# Side-chain swaps in a nanobody designed against a homeobox-leucine zipper protein

Target, a homeobox-leucine zipper protein from Pentapetalae (possibly a single domain): MESIRKSRNKNNRRFNDEQIKSLESIFEMESRPELQTKQLLADKLGLQPRQVAIWFQNRRARSKSKLIEQEYGILKSRYNTLASLSWTL

Starting binder, a nanobody (VHH): QVQLVESGGGLVQPGGSLRLSCVDSRSDFSSSNKNWYRQAPGKERELVAALVRYVGEMYADSVKGRFTISRDNAKNTVYLQMRDLKPEDTAVYYCNLRTPSSGPDGPWGQGTQVTVSS

Predicted complex (target, then binder):
């Protein structure tokens, strides 16, 4: 049975530090790089295009969750301030 | 005002060489990711070369070994050295520089025409 060589899905493997620095450097410039950029990046880093695509998907999700958490903290702080002012009346 | 100017195009024979230049006067040039695209009539714009901080040079398979991207931060200039040109390299070439402030679709110049014909 020819070519049953399973391409290992590297989505769950740890990236090395140089790969992470490279992926982050592109994310800083554009969080949604186009397909062509991701393809060239995968080739350059020795990764599969799907690994790069999933990394950017996960990285965007992490950024969104952090922003939501920060907004909640700001709103909570404003609520606590207003509640404190009503107590002093 | 965006002032992104490509130059260095022309008519060459197959096997010839050209060096394209792109001058971008923005103050964040040195920190930008530099890209060269090309577009033939009726085709989608194709990414052919990129120079990315911490990553280095990246090339499309169709131009590997023939094209070299470089930059000169003092001159706010990015280059594309093209060697062993082929008829299929005929297109308008555009540079595009990405920074955190440029948004998802950065500015585009008018491009420079490269024509490779015998």
């Amino acid at each position: 049975m020819e070519s049953i060589r399973k391409s290992r899905n590297k989505n769950n493997r740890r990236f090395n530090d140089e790969q992470i620095k490279s992926l982050e450097s592109i994310f800083e410039m554009e969080s949604r790089p186009e397909l062509q950029t991701k393809q060239l990046l995968a080739d350059k880093l020795g990764l599969q295009p799907r690994q790069v695509a999933i990394w950017f998907q996960n990285r965007r999700a992490r950024s969104k969750s952090k922003l939501i958490e920060q907004e909640y903290g700001i709103l909570k702080s404003r609520y606590n301030t207003l509640a404190s002012l009503s107590w002093t009346l | 005002q965006v002032q992104l100017v490509e130059s260095g195009g022309g008519l060459v024979q197959p096997g010839g060489s050209l060096r394209l230049s792109c001058v971008d006067s923005r103050s964040d040039f040195s920190s930008s990711n530099k890209n060269w695209y090309r577009q033939a009539p009726g085709k989608e714009r194709e990414l052919v070369a990129a120079l990315v901080r911490y990553v280095g040079e990246m090339y499309a398979d169709s131009v590997k070994g023939r094209f070299t991207i470089s930059r000169d931060n003092a001159k706010n200039t990015v280059y594309l050295q093209m060697r062993d040109l082929k008829p299929e390299d005929t297109a308008v070439y555009y540079c595009n520089l990405r920074t955190p402030s440029s948004g998802p679709d950065g500015p585009w110049g008018q491009g420079t025409q490269v024509t490779v014909s015998s």

Residues are numbered sequentially along each chain, without an antibody numbering scheme. Nothing here is measured: the structures are predictions, and each effect on binding is judged from a computer model's assessment of the interface.

The site is largely helical, with the target's nonpolar I26, M29, L40 and L41 among charged residues such as E28, E34, D43 and K44. The binder's CDR2 covers much of it, while CDR1 and CDR3 meet at target M29. The binder's framework also takes part, reaching target E34, Q36, T37, L40 and D43.

Each round makes one swap in the incumbent, the best design so far, and is judged against it.

## Round 1: R98→S

The swap R98→S, in CDR3, has a strongly negative predicted effect. In the incumbent, the arginine only grazes target M29 and E30, yet with serine the binder cannot be placed reliably. Its length, or its positive charge near E30, may matter more than such light contact suggests. The starting design remains the incumbent.

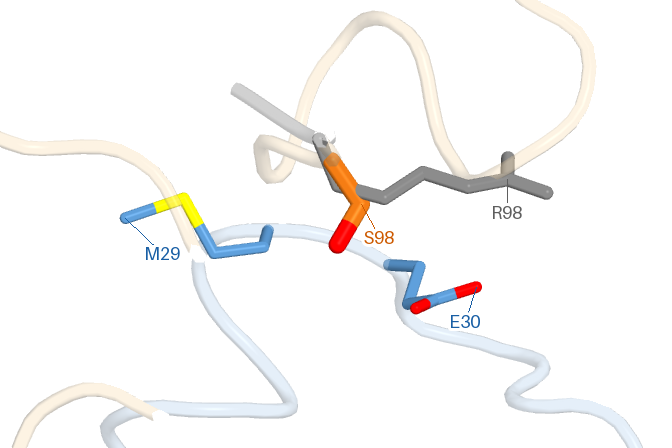
R98→S overlaid on the incumbent's pose, with the old side chain gray, the new one orange, and target M29 and E30 blue. These views use one predicted model apiece and draw its polar contacts as dashes; the discussion ignores those that don't recur across predictions.

## Round 2: T99→L

For T99→L, one step along CDR3, the predicted effect is strongly negative. Threonine lies at the fringe of target M29, and the leucine variant has no dependable binding geometry. A larger nonpolar group might seem a good partner for methionine, but the loop may need threonine's compact shape or its hydroxyl. T99 stays.

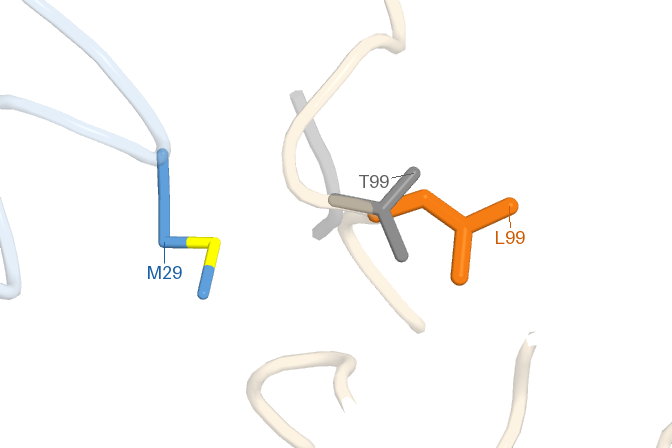
T99→L beside target M29.

## Round 3: R98→D

Reversing a CDR3 charge with R98→D gives a large negative predicted effect. The incumbent's faint contacts with target M29 and E30 give way to an uncertain complex. Aspartate could repel E30, but serine also fares badly, so the loss of arginine is the simpler explanation.

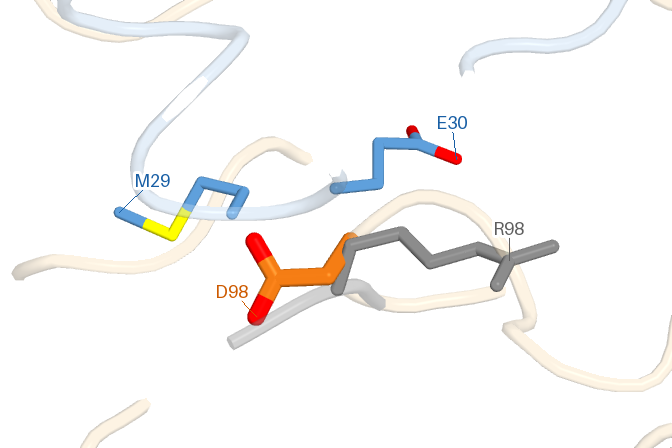
R98→D laid onto the incumbent's pose, with target M29 and E30.

## Round 4: N33→R

In CDR1, the predicted effect of N33→R is neutral. Asparagine rests against target M29, whereas arginine forms a salt bridge with target E30. Elsewhere, binder V55 loses its packing against target K44. The gain and the losses may cancel, which shows why a new salt bridge must be weighed against the whole interface. The incumbent keeps N33.

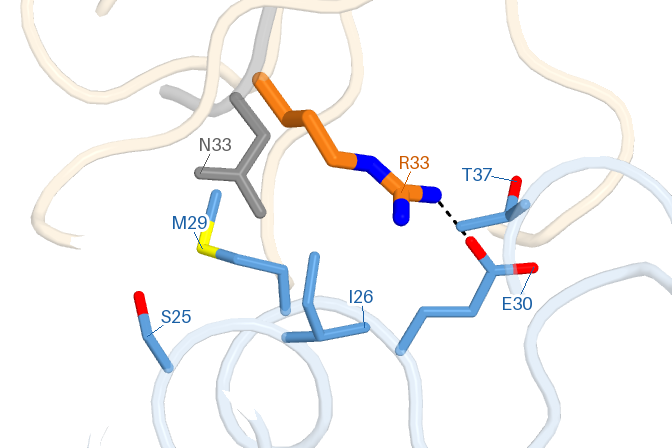
N33→R among target S25, I26, M29, E30 and T37.

## Round 5: R98→E

With R98→E, the predicted effect is sharply negative. Glutamate has more reach than aspartate, but putting it where arginine skirts target M29 and E30 still leaves the binder's position unresolved. A neutral replacement and both acidic ones now point to a need for arginine's charge or shape.

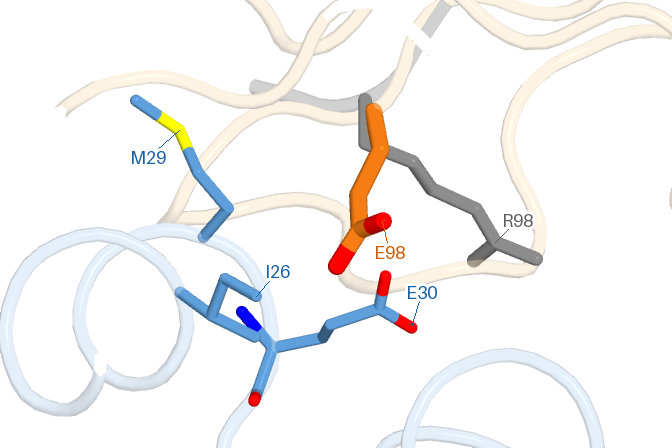
R98→E superimposed on the incumbent's pose, near target I26, M29 and E30.

## Round 6: N33→D

N33→D turns the CDR1 amide into an acid, and the predicted effect is strongly negative. The original side chain lies against target M29, while the variant yields no trustworthy arrangement. Since size hardly changes and arginine is tolerated here, the likely difficulty is a negative charge near target E30.

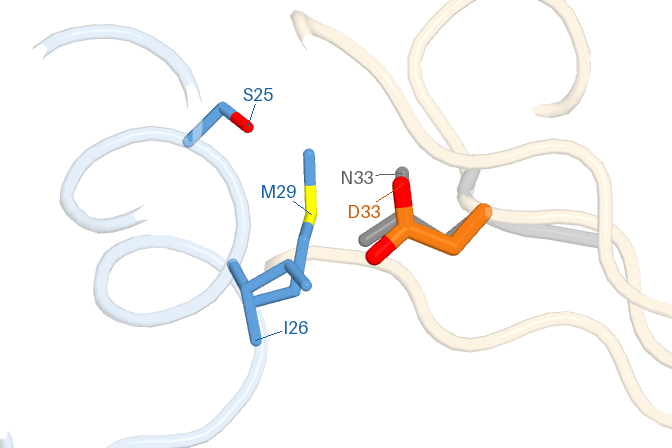
N33→D laid onto the incumbent's pose, with target S25, I26 and M29.

## Round 7: M58→F

A large negative predicted effect follows M58→F in CDR2. Methionine nestles against target L40, L41 and K44, but with phenylalanine no convincing complex emerges. Both residues are hydrophobic, so shape is the probable issue: a flexible chain can follow a helix surface where a rigid ring may not fit.

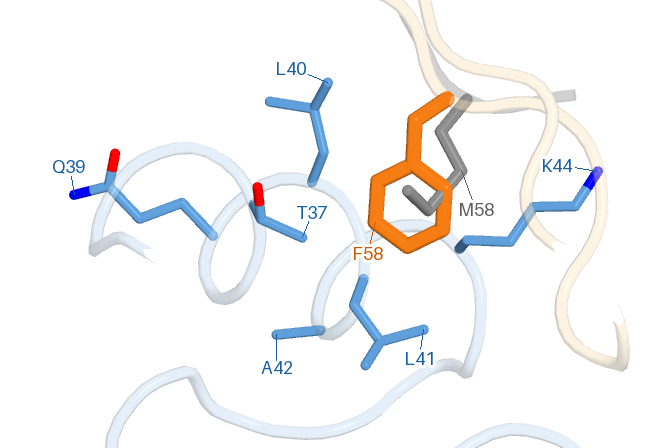
M58→F overlaid on the incumbent's pose, with target residues including L40, L41 and K44.

## Round 8: Y59→D

Y59→D, at the next CDR2 position, is neutral in its predicted effect. Tyrosine and aspartate each just brush target L40. That so drastic a change in size and charge matters so little suggests that this side chain lies outside the working interface. Y59 is retained.

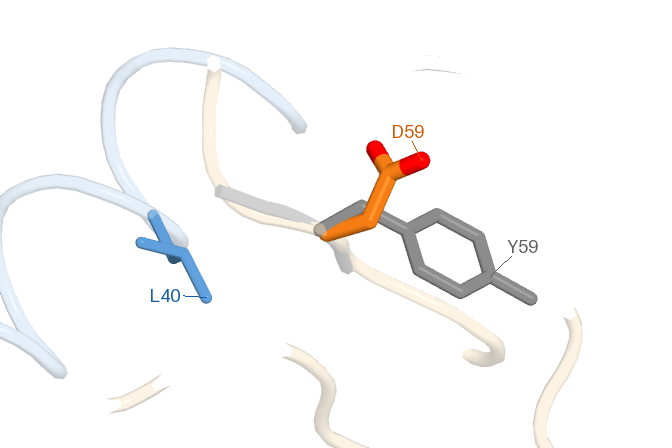
Y59→D next to target L40.

## Round 9: R53→I

The predicted effect of R53→I, in CDR2, is heavily negative. The incumbent's arginine makes a salt bridge with target E28 and a backbone hydrogen bond with target S25. The isoleucine variant cannot be positioned with confidence. It has no charge to offer E28, and its branching close to the backbone may also disturb the loop.

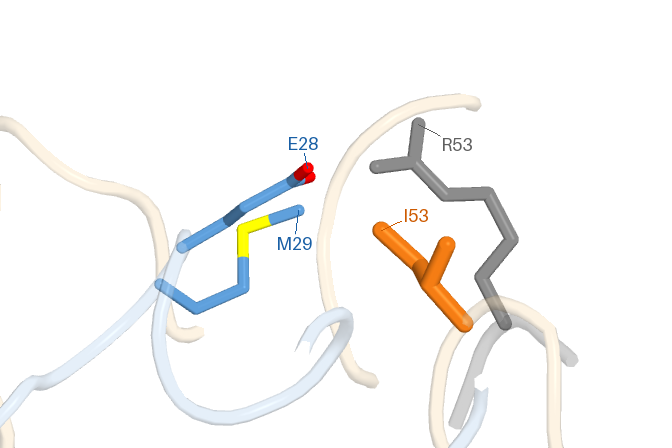
R53→I superimposed on the incumbent's pose, beside target E28 and M29.

## Round 10: V55→L

Lengthening a CDR2 side chain with V55→L has a negative predicted effect. Valine fits against target S22, L41 and K44. Leucine keeps S22 and K44 but meets target L45 in place of L41. The chemistry is still nonpolar, so the smaller valine probably just matches this space better, and it stays.

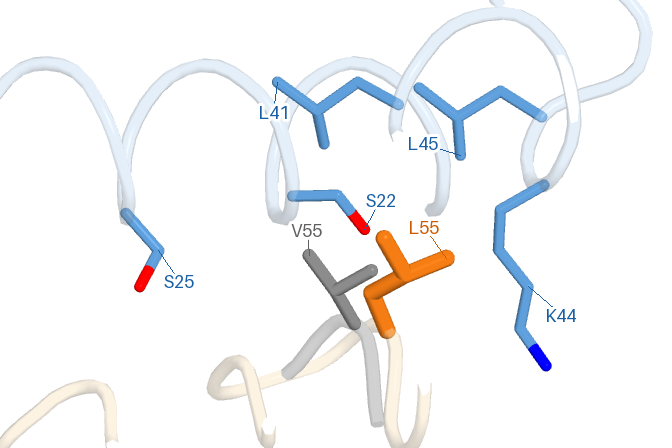
V55→L among target S22, S25, L41, K44 and L45.

## Round 11: V55→Q

At the same position, V55→Q produces a strongly negative predicted effect. Valine's fit against target S22, L41 and K44 is replaced by a complex too uncertain to interpret. Glutamine is both longer and polar. Read alongside leucine, it suggests that extra length is costly here and that polarity adds to the cost.

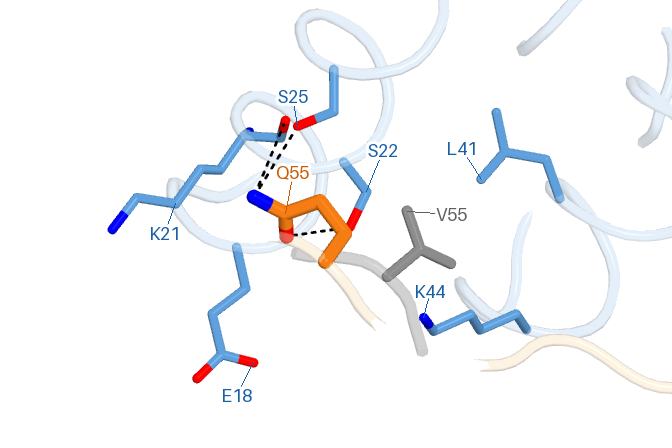
V55→Q with surrounding target residues, including S22, L41 and K44.

## Round 12: M58→R

For M58→R, the predicted effect is negative and large. Methionine's neighbours on the target are L40, L41 and K44, and the arginine variant finds no reliable placement. Arginine is flexible, but it would bring a positive charge beside leucines and a lysine. Together with the phenylalanine result, this implies a need for a side chain that is both pliable and nonpolar.

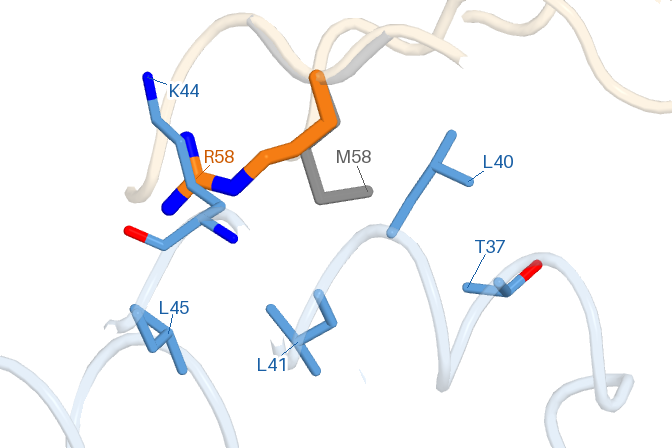
M58→R laid onto the incumbent's pose, with target T37, L40, L41, K44 and L45.

## Round 13: Y59→V

The swap Y59→V has essentially no predicted effect. Like tyrosine, valine makes only glancing contact with target L40. The salt bridge between binder framework K64 and target D43 disappears without an evident penalty, so that pair may contribute little. The incumbent is unchanged.

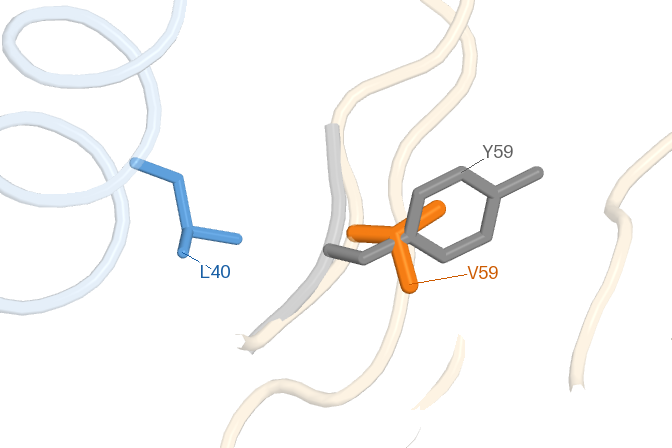
Y59→V beside target L40.

## Round 14: T99→W

T99→W puts a bulky ring system into CDR3, with a strongly negative predicted effect. Threonine scarcely reaches target M29, and tryptophan leaves the binding geometry in doubt. The contacts alone do not explain this, although the leucine and tryptophan results are both consistent with limited room.

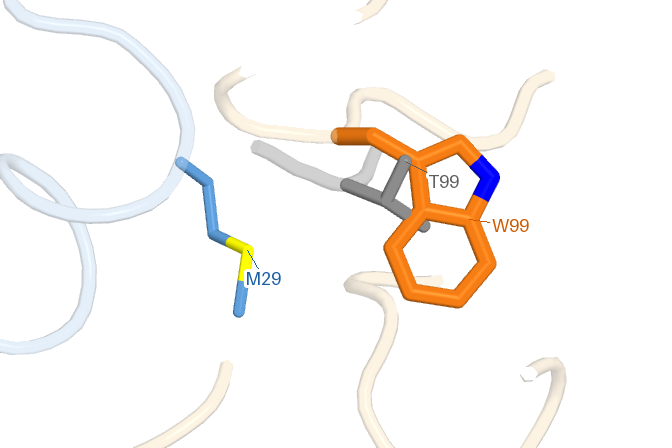
T99→W overlaid on the incumbent's pose, near target M29.

## Round 15: Y54→R

The prediction for Y54→R, in CDR2, is a neutral effect. Arginine preserves tyrosine's packing against target S25 but brings its positive charge close to target K21. Both charged side chains are long and mobile, which may soften any repulsion. The swap is not carried forward.

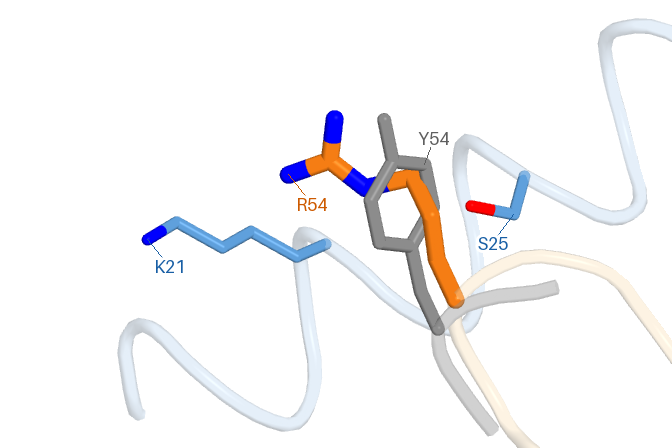
Y54→R with target K21 and S25.

## Round 16: Y59→F

Removing a hydroxyl with Y59→F has a neutral predicted effect. The ring stays at the margin of target L40. Acidic, small nonpolar and aromatic replacements all behave alike, which strengthens the inference that the target asks little of this position. Tyrosine remains.

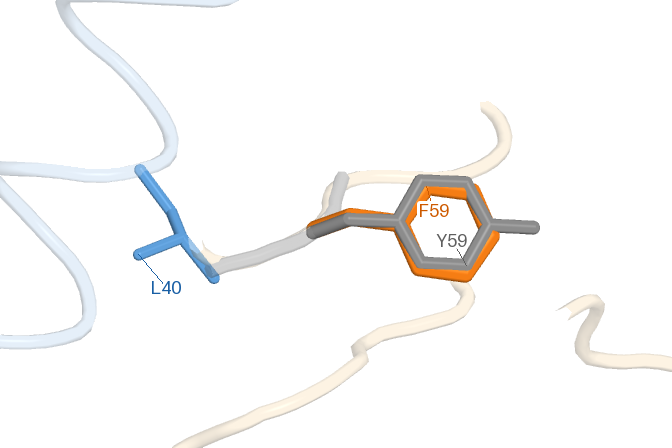
Y59→F alongside target L40.

## Round 17: E57→G

Removing a CDR2 side chain with E57→G has a positive predicted effect. The backbone hydrogen bond to target K44 survives, as it needs no glutamate side chain. Nearby, binder V52 gains packing against target S25 while binder Y54 loses it. Glycine permits backbone angles that other residues resist, so it may let the loop settle more favorably, though shedding the charge could also contribute. This variant becomes the incumbent.

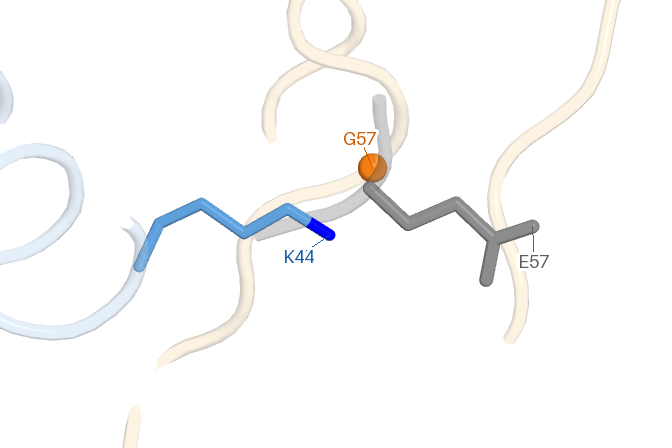
E57→G beside target K44.

## Round 18: Y54→H

With G57 in place, Y54→H gives a positive predicted effect. The incumbent's tyrosine now leans on target K21, whereas histidine lies against both K21 and target S25. The smaller ring seems to suit the adjusted loop, and because histidine is mostly uncharged at neutral pH, it may avoid the like-charge pairing seen with arginine. The new incumbent carries E57→G + Y54→H.

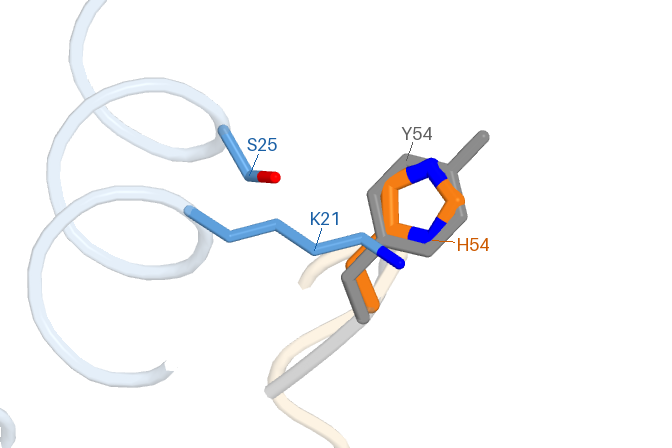
Y54→H with target K21 and S25.

## Round 19: R53→L

For R53→L, in CDR2, the predicted effect is negative. Leucine retains the backbone hydrogen bond with target S25 but gives up the salt bridge to target E28. Binder N33 also loses a hydrogen bond that it makes to target E30 in the incumbent, and binder V52 no longer presses against S25. The penalty is milder than with isoleucine, though the incumbents differ, and both results suggest that the charge pair matters. R53 stays.

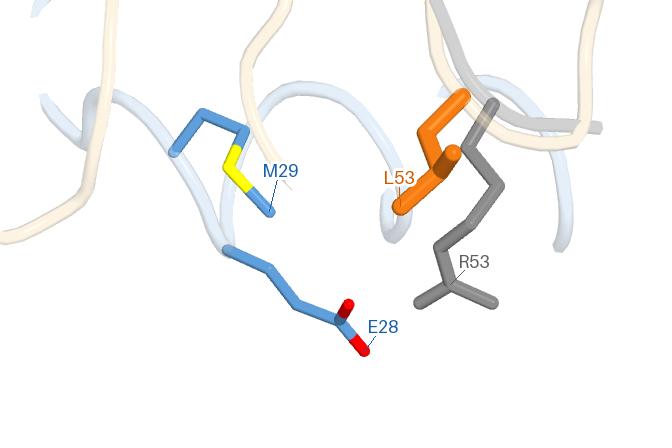
R53→L near target E28 and M29.

## The best design and what the target favors

The best design carries Y54→H + E57→G. Its predicted binding is better than that of the starting design, and its interface is modelled with moderate confidence.

Final sequence: QVQLVESGGGLVQPGGSLRLSCVDSRSDFSSSNKNWYRQAPGKERELVAALVRHVGGMYADSVKGRFTISRDNAKNTVYLQMRDLKPEDTAVYYCNLRTPSSGPDGPWGQGTQVTVSS

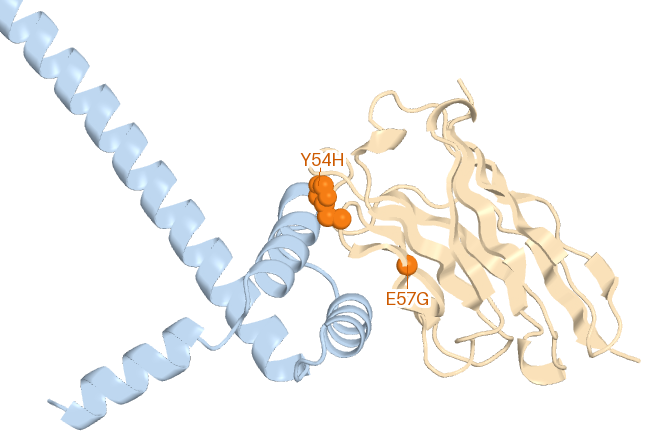
The whole final complex, with the target pale blue, the binder pale orange, and the changes Y54→H + E57→G as orange spheres.

The predictions favor a closely fitted CDR2. Binder R53 supplies a positive charge for target E28, V55 a compact nonpolar group against target S22 and K44, and M58 a flexible nonpolar chain across target L40, L41 and K44. Glycine is preferred to glutamate at binder position 57, where the hydrogen bond uses the backbone. Alongside it, histidine is favored at 54, against target K21 and S25. Binder position 59 tolerates every replacement tried.

Around target M29 and E30, the predictions favor keeping binder N33, R98 and T99, although arginine is also accepted at 33. Binder P100 rests against target M29, and framework Y37, R45 and L47 together engage target E34, Q36, T37 and L40, but no swap tests their importance.

The changes to avoid in the binder, on these predictions, are acids near target E30, loss of arginine at 53 or 98, longer or polar side chains at 55, a rigid ring or positive charge at 58, and added bulk at 99.